# Minibinder design against a hemerythrin-like protein

The target is a hemerythrin-like domain-containing protein from Ignavibacteriota.

Target sequence, possibly one domain of the protein: MSFINWNEKTTVAVEKIDSQHKTMVDIVNDLYESHSIYSKERIIEILHGLLEDLKFHFFTEEDYMKKYKFPGYISHKLEHDRFIRNFIDYIVKLESGDKEFDIDFLNSFRNWFINHLELNDKKCAIFIKEKEEECA

Starting binder sequence: SAFMRAYSKIANAKTFEEGVDLLRAFIYNDLDATPPELIADYFQAFEALLEYRWPDEYKRATQ

Folding the sequences together gives this model.
Amino acid sequence: MSFINWNEKTTVAVEKIDSQHKTMVDIVNDLYESHSIYSKERIIEILHGLLEDLKFHFFTEEDYMKKYKFPGYISHKLEHDRFIRNFIDYIVKLESGDKEFDIDFLNSFRNWFINHLELNDKKCAIFIKEKEEECA
Amino acid sequence: SAFMRAYSKIANAKTFEEGVDLLRAFIYNDLDATPPELIADYFQAFEALLEYRWPDEYKRATQ
């Protein structure tokens, strides 16, 4: 089936977050299925777009965490910063020729995404919904 | 364990900024070796320690 399956188990029921997750999932699935027919230049272009989507997603998540005073904000931001740094490092190595595109990068992204969703985003979404209900 | 060592270092840190730097070091160097199911609990423990030791600085950083 898809490299990353999008279904009810991957949604957190916060529309903005789910929309951002779906966009990134579609990009990663396309790379998995089609990277062999893309040029290296095209792959790098797609990865830059994914990086920007990820930065925007992390900013959105961090903004929610601050707004609702979600416990663990500092730790989550530091973990986000680490992932962005590693992602940038990978792109830089592709651009310099020090690395070739490797399917293992997509496997690492998938593993990170599933863990981040299961262990962080779902908890954050529950917290957001509870705080919004308290204010309603 | 890497968690216990990082927690102890933060418990003995002199400033909030040092505590955050120690947390960053754990995340950057040791998180990959941490079982994924424990990560959220570890983050919660680190945050509670930072808030306990430096409540005003923690509040400013998280507001």
């Amino acid at each position: 089936m898809s490299f990353i399956n999008w279904n009810e188990k991957t949604t957190v029921a916060v529309e903005k977050i789910d929309s951002q997750h779906k966009t990134m999932v579609d990009i990663v699935n396309d790379l998995y299925e089609s990277h062999s027919i893309y040029s290296k230049e095209r792959i790098i272009e797609i990865l830059h777009g994914l990086l920007e989507d990820l930065k925007f997603h992390f900013f959105t998540e961090e903004d929610y965490m601050k707004k609702y005073k979600f416990p663990g904000y500092i730790s989550h931001k530091l973990e986000h910063d680490r992932f962005i740094r590693n992602f940038i490092d990978y792109i830089v190595k592709l651009e310099s020729g020090d690395k070739e595109f490797d399917i293992d990068f997509l496997n690492s992204f998938r593993n990170w995404f599933i863990n981040h969703l299961e262990l962080n985003d779902k908890k954050c979404a529950i917290f957001i919904k509870e705080k919004e209900e308290e204010c309603a | 364990s890497a968690f216990m060592r990082a927690y102890s270092k933060i418990a003995n840190a002199k400033t909030f900024e040092e505590g955050v730097d120690l947390l960053r070091a754990f995340i950057y160097n040791d998180l990959d070796a941490t079982p994924p199911e424990l990560i959220a609990d570890y983050f919660q423990a680190f945050e509670a320690l930072l808030e306990y030791r430096w409540p005003d600085e923690y509040k400013r950083a998280t507001q």

All structures here come from a prediction model, and each effect on binding is a computed judgment of the modelled interface rather than a measurement.

## The surface from target I74 to R85

Step 1 makes the substitution A61Y in binder helix 4, where the alanine only grazes target Y73 and I74. Predicted binding is weaker than for the starting design, which remains the current lead. The tyrosine does pack against target I74, so the added contact does not explain the loss. A large ring may be awkward to accommodate at this edge.

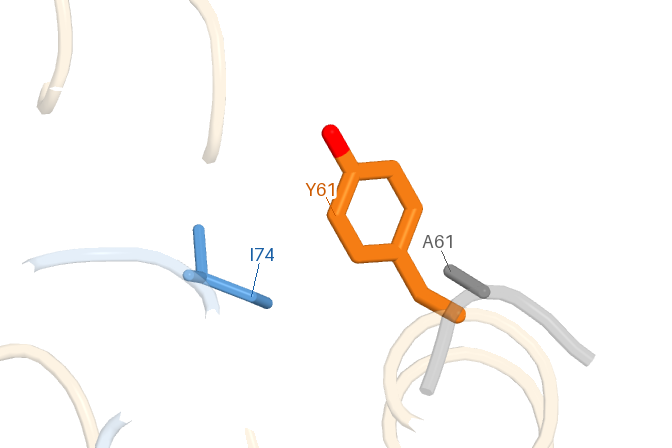
Close-up of A61Y beside target I74, with the old side chain in gray, the new one in orange and target residues in blue. Dashes in these pictures mark polar contacts in a single prediction; the text counts only contacts that most of the models share.

Step 2 tries R24F in binder helix 2, replacing an arginine that lies against target L78. The substitution is predicted to destabilize the complex greatly, and the model finds no reliable placement for the binder. Phenylalanine might seem a natural partner for leucine, but arginine offers a flexible hydrocarbon stem with a tip that can stay in water. A rigid ring probably cannot do the same job.

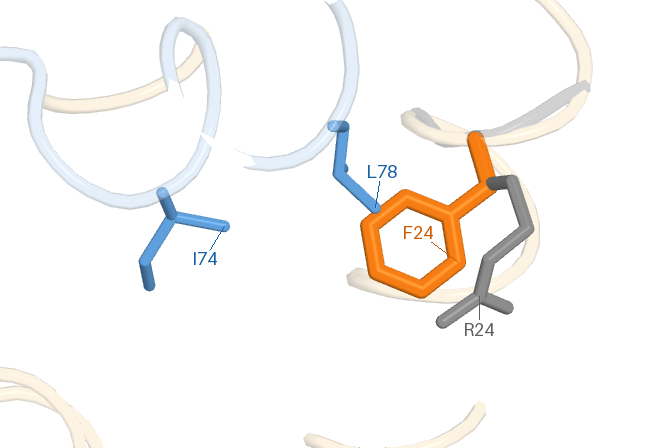
R24F superimposed on the earlier design's pose, with target I74 and L78.

In step 3, F16Y adds a hydroxyl to a helix 2 ring of the binder that packs on target I74. The variant comes out behind in the prediction. The tyrosine only brushes I74, and binder Y58 also loses its contact with that residue. The polar group seems to disturb the nonpolar cluster around the isoleucine, so F16 stays.

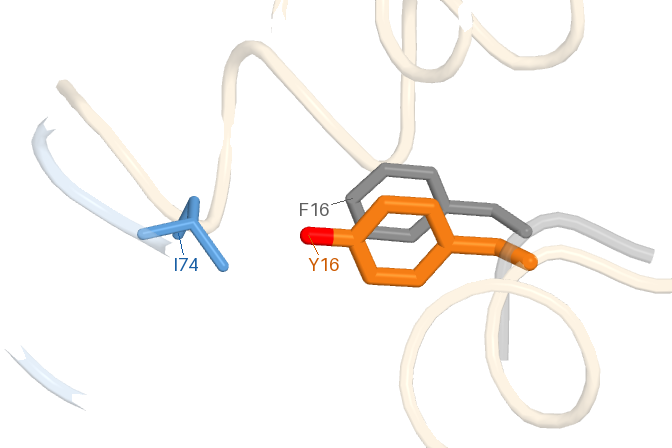
F16Y next to target I74.

Step 4 combines R24W/I27S in binder helix 2. R24 rests on target L78, while I27 reaches across target S75, L78, E79 and R82. Predicted binding is much weaker, with no dependable bound structure. Tryptophan puts another ring at position 24, and serine removes most of a central nonpolar side chain. Either could be responsible, and the pair does not separate them.

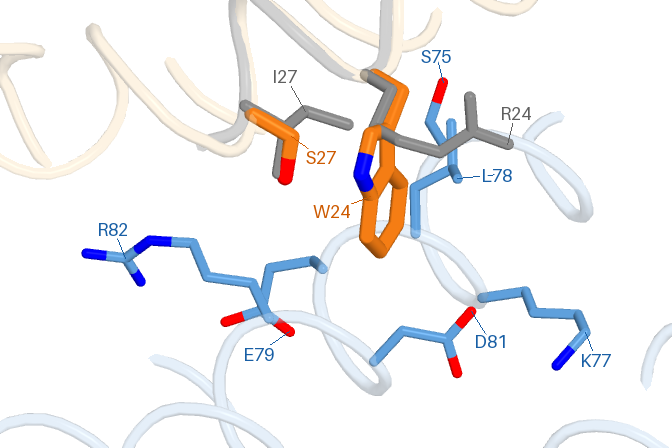
R24W/I27S overlaid on the earlier pose, with target residues including S75, L78, E79 and R82.

Step 5 is Q44M, at a helix 3 position of the binder that has no consistent contact with the target. The prediction is essentially unchanged. Methionine makes no lasting contact either, which probably explains why the loss of the polar amide matters so little. The substitution is not kept at this step.

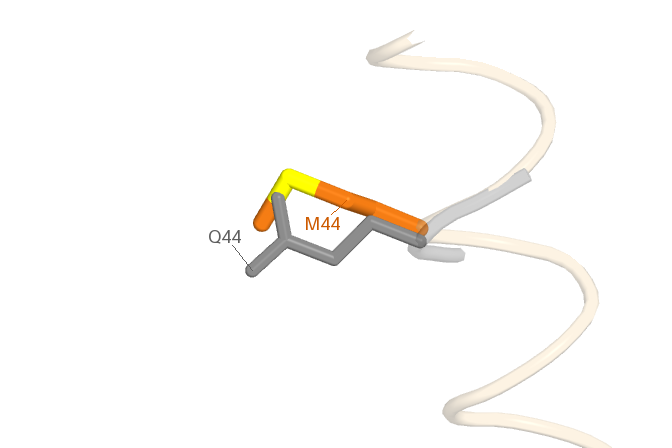
Q44M, with no target residue near enough to be drawn.

Step 6 pairs L23E/A61I. Binder L23 packs against target S75 and L78 from helix 2, and binder A61 sits at the fringe of target Y73 and I74. The pair falls far behind in the prediction, and the binding pose becomes uncertain. A charge replaces a packing leucine while position 61 again gains bulk. Step 1 makes the bulk a plausible contributor, but neither substitution can be blamed alone.

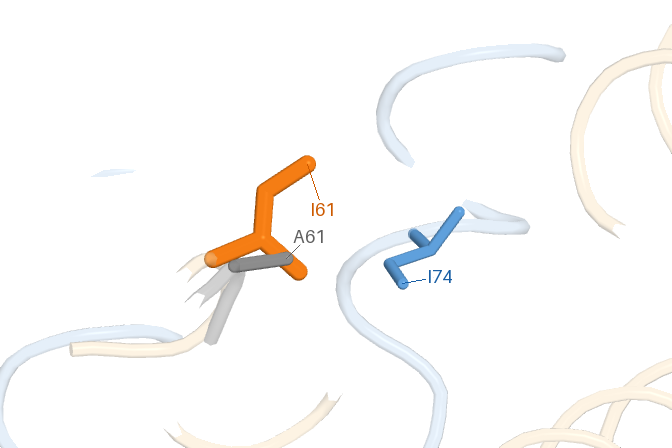
A61I placed on the earlier design's pose, beside target I74.

In step 7, I27V shortens the binder side chain that spans target S75, L78, E79 and R82. Predicted binding holds about level. Valine gives up S75 but still meets L78, E79 and R82, suggesting that a smaller branched, nonpolar residue covers the important part of this patch. The starting design is still the current lead.

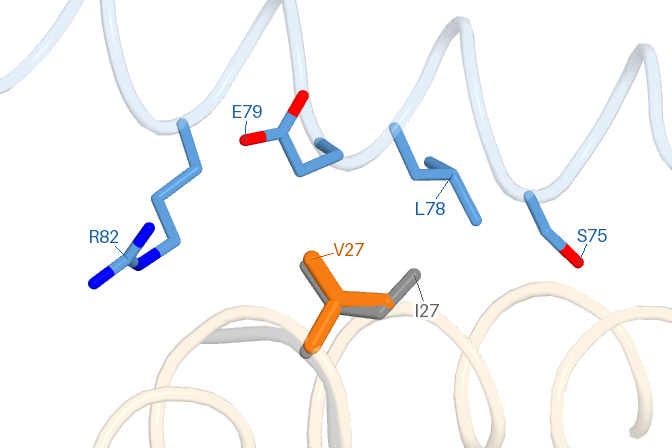
I27V among target S75, L78, E79 and R82.

## Target R82, R85 and the stretch around G72

Step 8 introduces Y28D/Q44M. Binder Y28, in helix 2, lies against target R82 and R85, whereas binder Q44 has no regular partner on the target. The pair is predicted to stabilize the complex and becomes the current lead. D28 forms a salt bridge with target R85, and M44 remains out of steady contact. Since Q44M alone made no difference in step 5, the gain most likely comes from offering this positively charged patch a carboxylate in place of a ring. Both substitutions are carried forward.

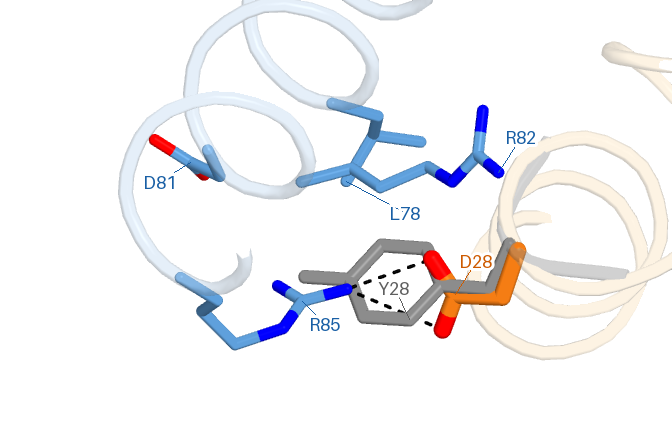
Y28D with target L78, D81, R82 and R85.

Step 9 applies D32G/E47T to the current lead. Binder D32 forms a salt bridge with target R82. Binder E47, in helix 3, packs on target G72 and I74 and hydrogen-bonds to the backbone of I74 and S75, as well as to the S75 side chain. Predicted binding drops sharply, and the model cannot settle on a pose. Two acidic anchors disappear together, and glycine may also loosen helix 2, so the share of each substitution is unknown.

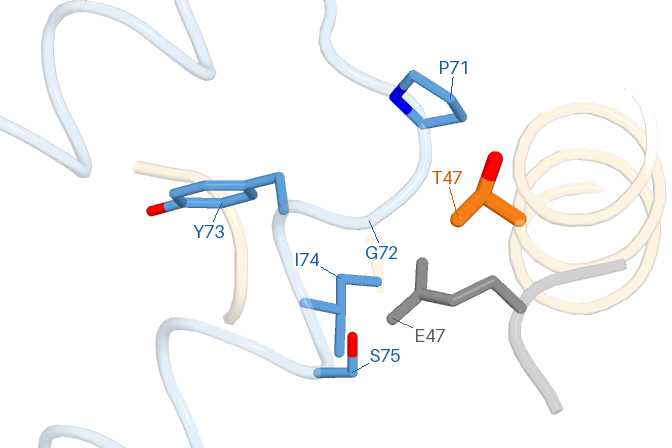
E47T beside target P71 through S75.

Step 10 makes F43L in binder helix 3, where the phenylalanine touches target S75. The variant finishes about even in the prediction and is not adopted. Leucine packs on target S75 and E79. Elsewhere, binder M44 meets target P71, and binder E47 gains a hydrogen bond to the backbone of target Y73. Position 43 apparently does not need an aromatic ring, and the extra contacts bring no clear benefit.

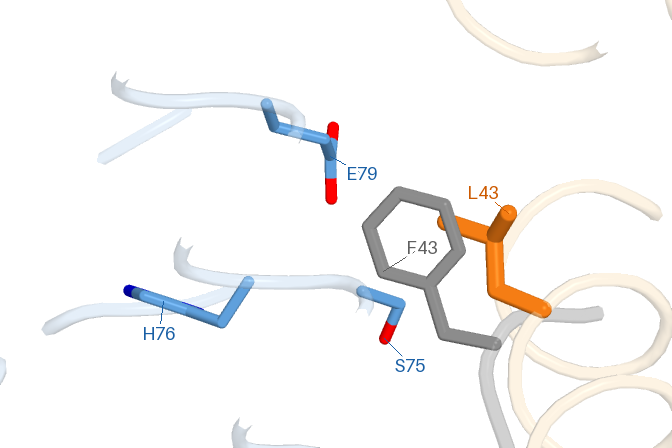
F43L with target S75, H76 and E79.

Step 11 changes the binder's C-terminal end with T62V/Q63K. T62, in helix 4, packs on target I74, and Q63 makes a backbone hydrogen bond to target K66. Predicted binding neither rises nor falls appreciably. V62 touches both Y73 and I74 of the target, while K63 keeps only a glancing contact with K66. The changes may offset each other, or this end may simply contribute little. The current lead stands.

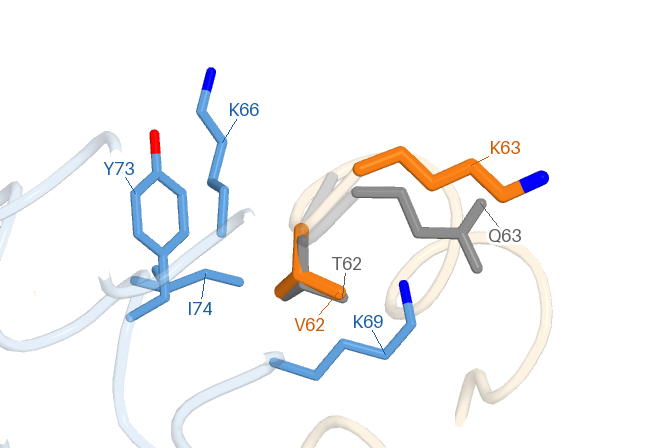
T62V/Q63K near target K66, K69, Y73 and I74.

Step 12 tests E47F/A61M. Binder E47 supplies the hydrogen bonds to target I74 and S75, and binder A61 lies just within reach of target Y73 and I74. A large destabilization of the complex is predicted, with no trustworthy pose. Phenylalanine cannot make the carboxylate's hydrogen bonds, which is a likely cause. However, position 61 is enlarged at the same time and may add to the damage.

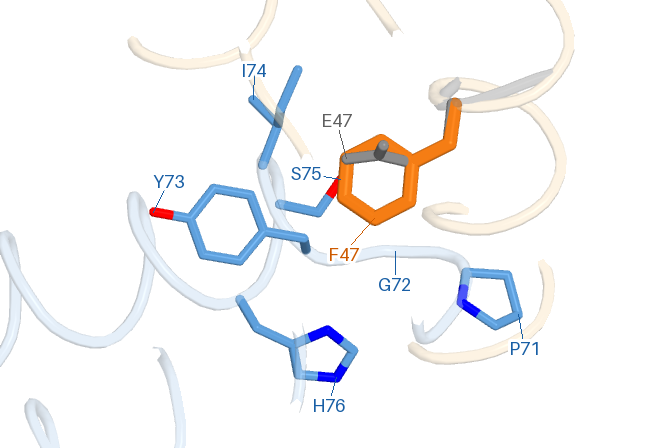
E47F superimposed on the earlier pose, with target P71 through H76.

Step 13 brings together L23E/T62Y. Binder L23 contacts target S75 and L78, and binder T62 contacts target I74. In the prediction, the pair is on a par with the current lead, which is retained. E23 still packs on S75 and L78 and adds a hydrogen bond to S75. Y62 moves onto target K69, F70 and Y73, hydrogen-bonding to the backbone of F70, P71 and Y73. Binder V20, M44 and A61 pick up target L78, P71 and I74, respectively, while binder I27 loses S75.

Glutamate can therefore be accommodated at position 23, at least in this setting. That points toward A61I as the problem in step 6, although Y62 could instead be compensating for a cost of E23.

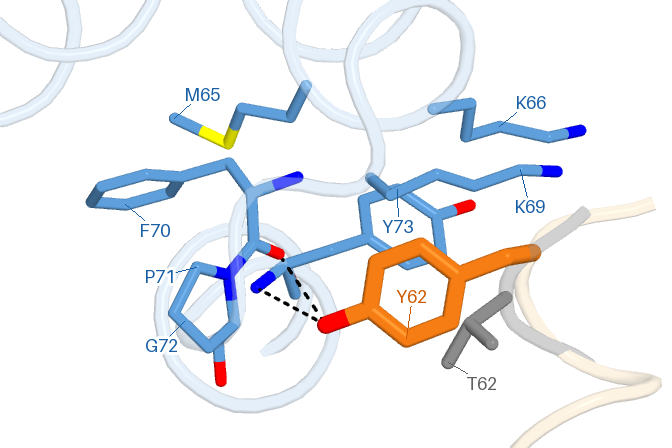
T62Y beside target K66 and K69 through Y73.

Step 14 is L23D/F43S, altering binder residues in helices 2 and 3 that both touch target S75, with L23 also reaching target L78. The variant comes out far behind in the prediction and has no well-defined bound position. Both new side chains are short and polar. Glutamate at 23 and leucine at 43, each tolerated in an earlier variant, retain more hydrocarbon, so lost packing around S75 is a reasonable explanation for the pair.

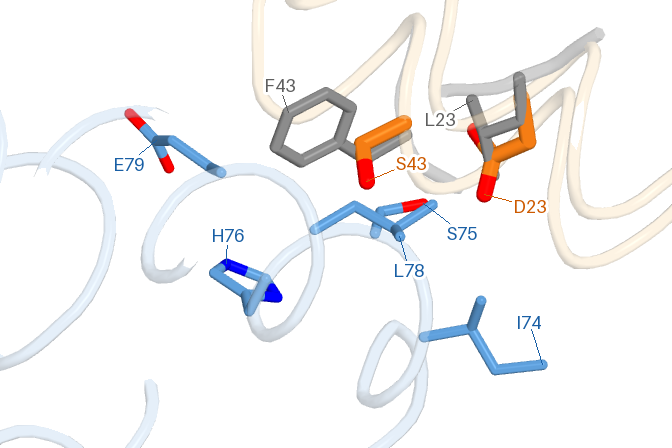
L23D/F43S overlaid on the earlier pose, with target I74, S75, H76, L78 and E79.

## Binder helices 2 and 3

Step 15 places A25D in binder helix 2, at a site with no persistent target contact. Predicted binding stays much the same, and the substitution is not kept. The aspartate finds no partner, although binder Q63 gains a hydrogen bond to target K69 some distance away. Set against step 8, this suggests that added negative charge helps only where it can meet a positive group.

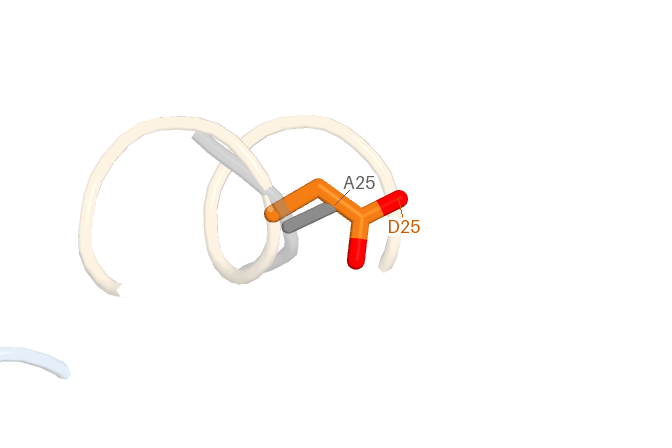
A25D, with no target residue close enough to appear.

In step 16, E47D removes one methylene from the binder carboxylate that sits on target G72 and I74 and hydrogen-bonds to I74 and S75. Predicted binding is stronger, and this variant takes over as the current lead. D47 keeps those contacts and adds a hydrogen bond to the backbone of target Y73. Binder F43 gains a backbone hydrogen bond to target S75, and binder M44 packs on target P71.

Aspartate is well suited to capping the exposed backbone NH groups where a helix begins, as one does here in the target. The Y73 and P71 contacts also appeared in step 10 without benefit, so the advantage may lie in the closer fit of a shorter, less flexible side chain.

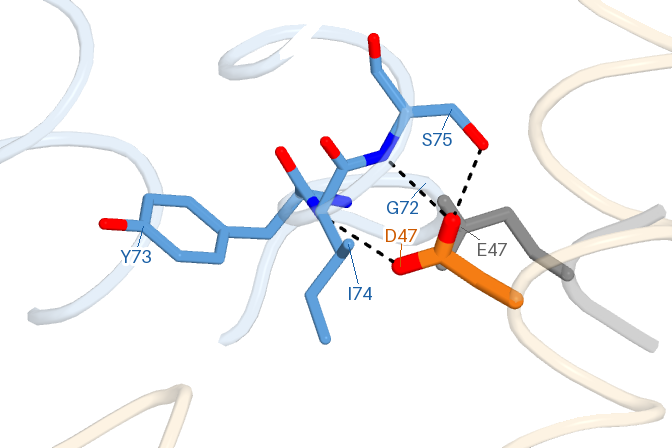
E47D with target G72, Y73, I74 and S75.

Step 17 tries D47M, replacing the binder aspartate that hydrogen-bonds along target Y73, I74 and S75. The substitution is predicted to destabilize the complex severely, leaving no credible pose, and D47 is retained. Methionine can pack but is a poor hydrogen-bond acceptor. As a single substitution, it gives the clearest evidence that this site needs a polar partner, consistent with the paired changes in steps 9 and 12.

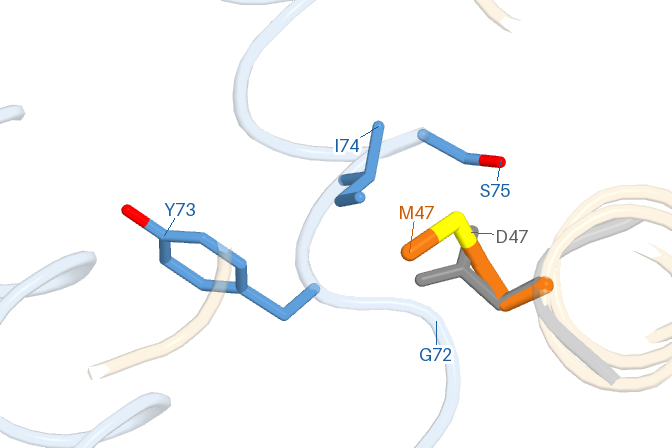
D47M placed on the earlier design's pose, with target G72 through S75.

Step 18 reverses a charge with E37K in binder helix 3, where the glutamate only skims target L119. There is no meaningful shift in predicted binding, and the current lead is unchanged. Lysine makes the same marginal contact, so this peripheral position seems indifferent to the sign of its charge.

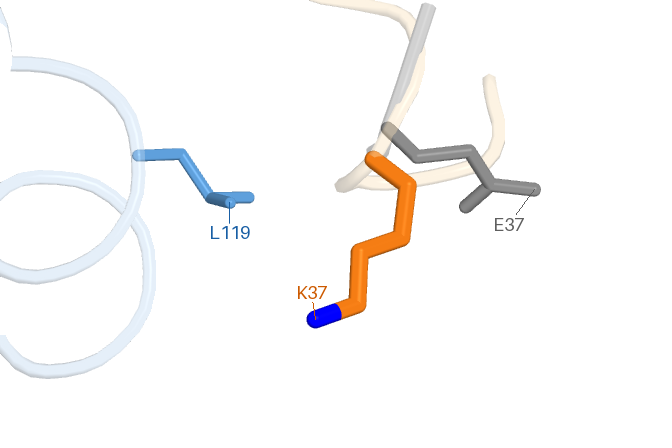
E37K near target L119.

## What the target wants from a binder

The best design overall is the one from step 16, carrying Y28D/Q44M/E47D. It comes out far ahead of the starting design in the prediction, and its interface is modelled with confidence.

Final binder sequence: SAFMRAYSKIANAKTFEEGVDLLRAFIDNDLDATPPELIADYFMAFDALLEYRWPDEYKRATQ

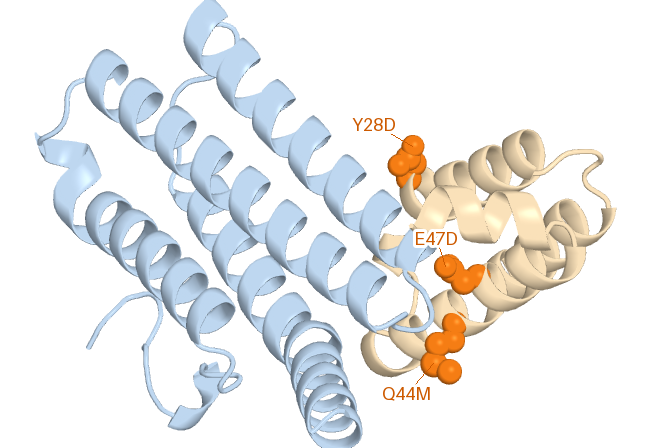
The whole final complex, with the target in pale blue, the binder in pale orange and the side chains that differ from the start as orange spheres.

The predictions favor acidic anchors on either side of a largely nonpolar center. Binder position 47 needs a carboxylate, preferably aspartate, to meet the backbone of target Y73 through S75. On the other side, aspartate at binder position 28 pairs with target R85. Binder D32 pairs with target R82, though it was never changed alone.

In the center, binder L23, I27 and F43 cover target S75, L78 and E79, with R24 lying against L78. Valine at 27 and leucine at 43 are tolerated, as is glutamate at 23 alongside Y62. Target I74 is surrounded by binder F16, L50, Y58 and T62, and phenylalanine is preferred to tyrosine at 16. Binder positions 25, 37, 44, 62 and 63 appear more permissive.

The predictions argue against a nonpolar residue at binder position 47, an aromatic ring at 24 and added bulk at 61. Short polar residues at 23, 27 and 43 also look risky, although that evidence comes only from paired substitutions. Extra contacts at the edges bring no predicted gain on their own, whereas both advances involve placing an aspartate against a complementary group on the target.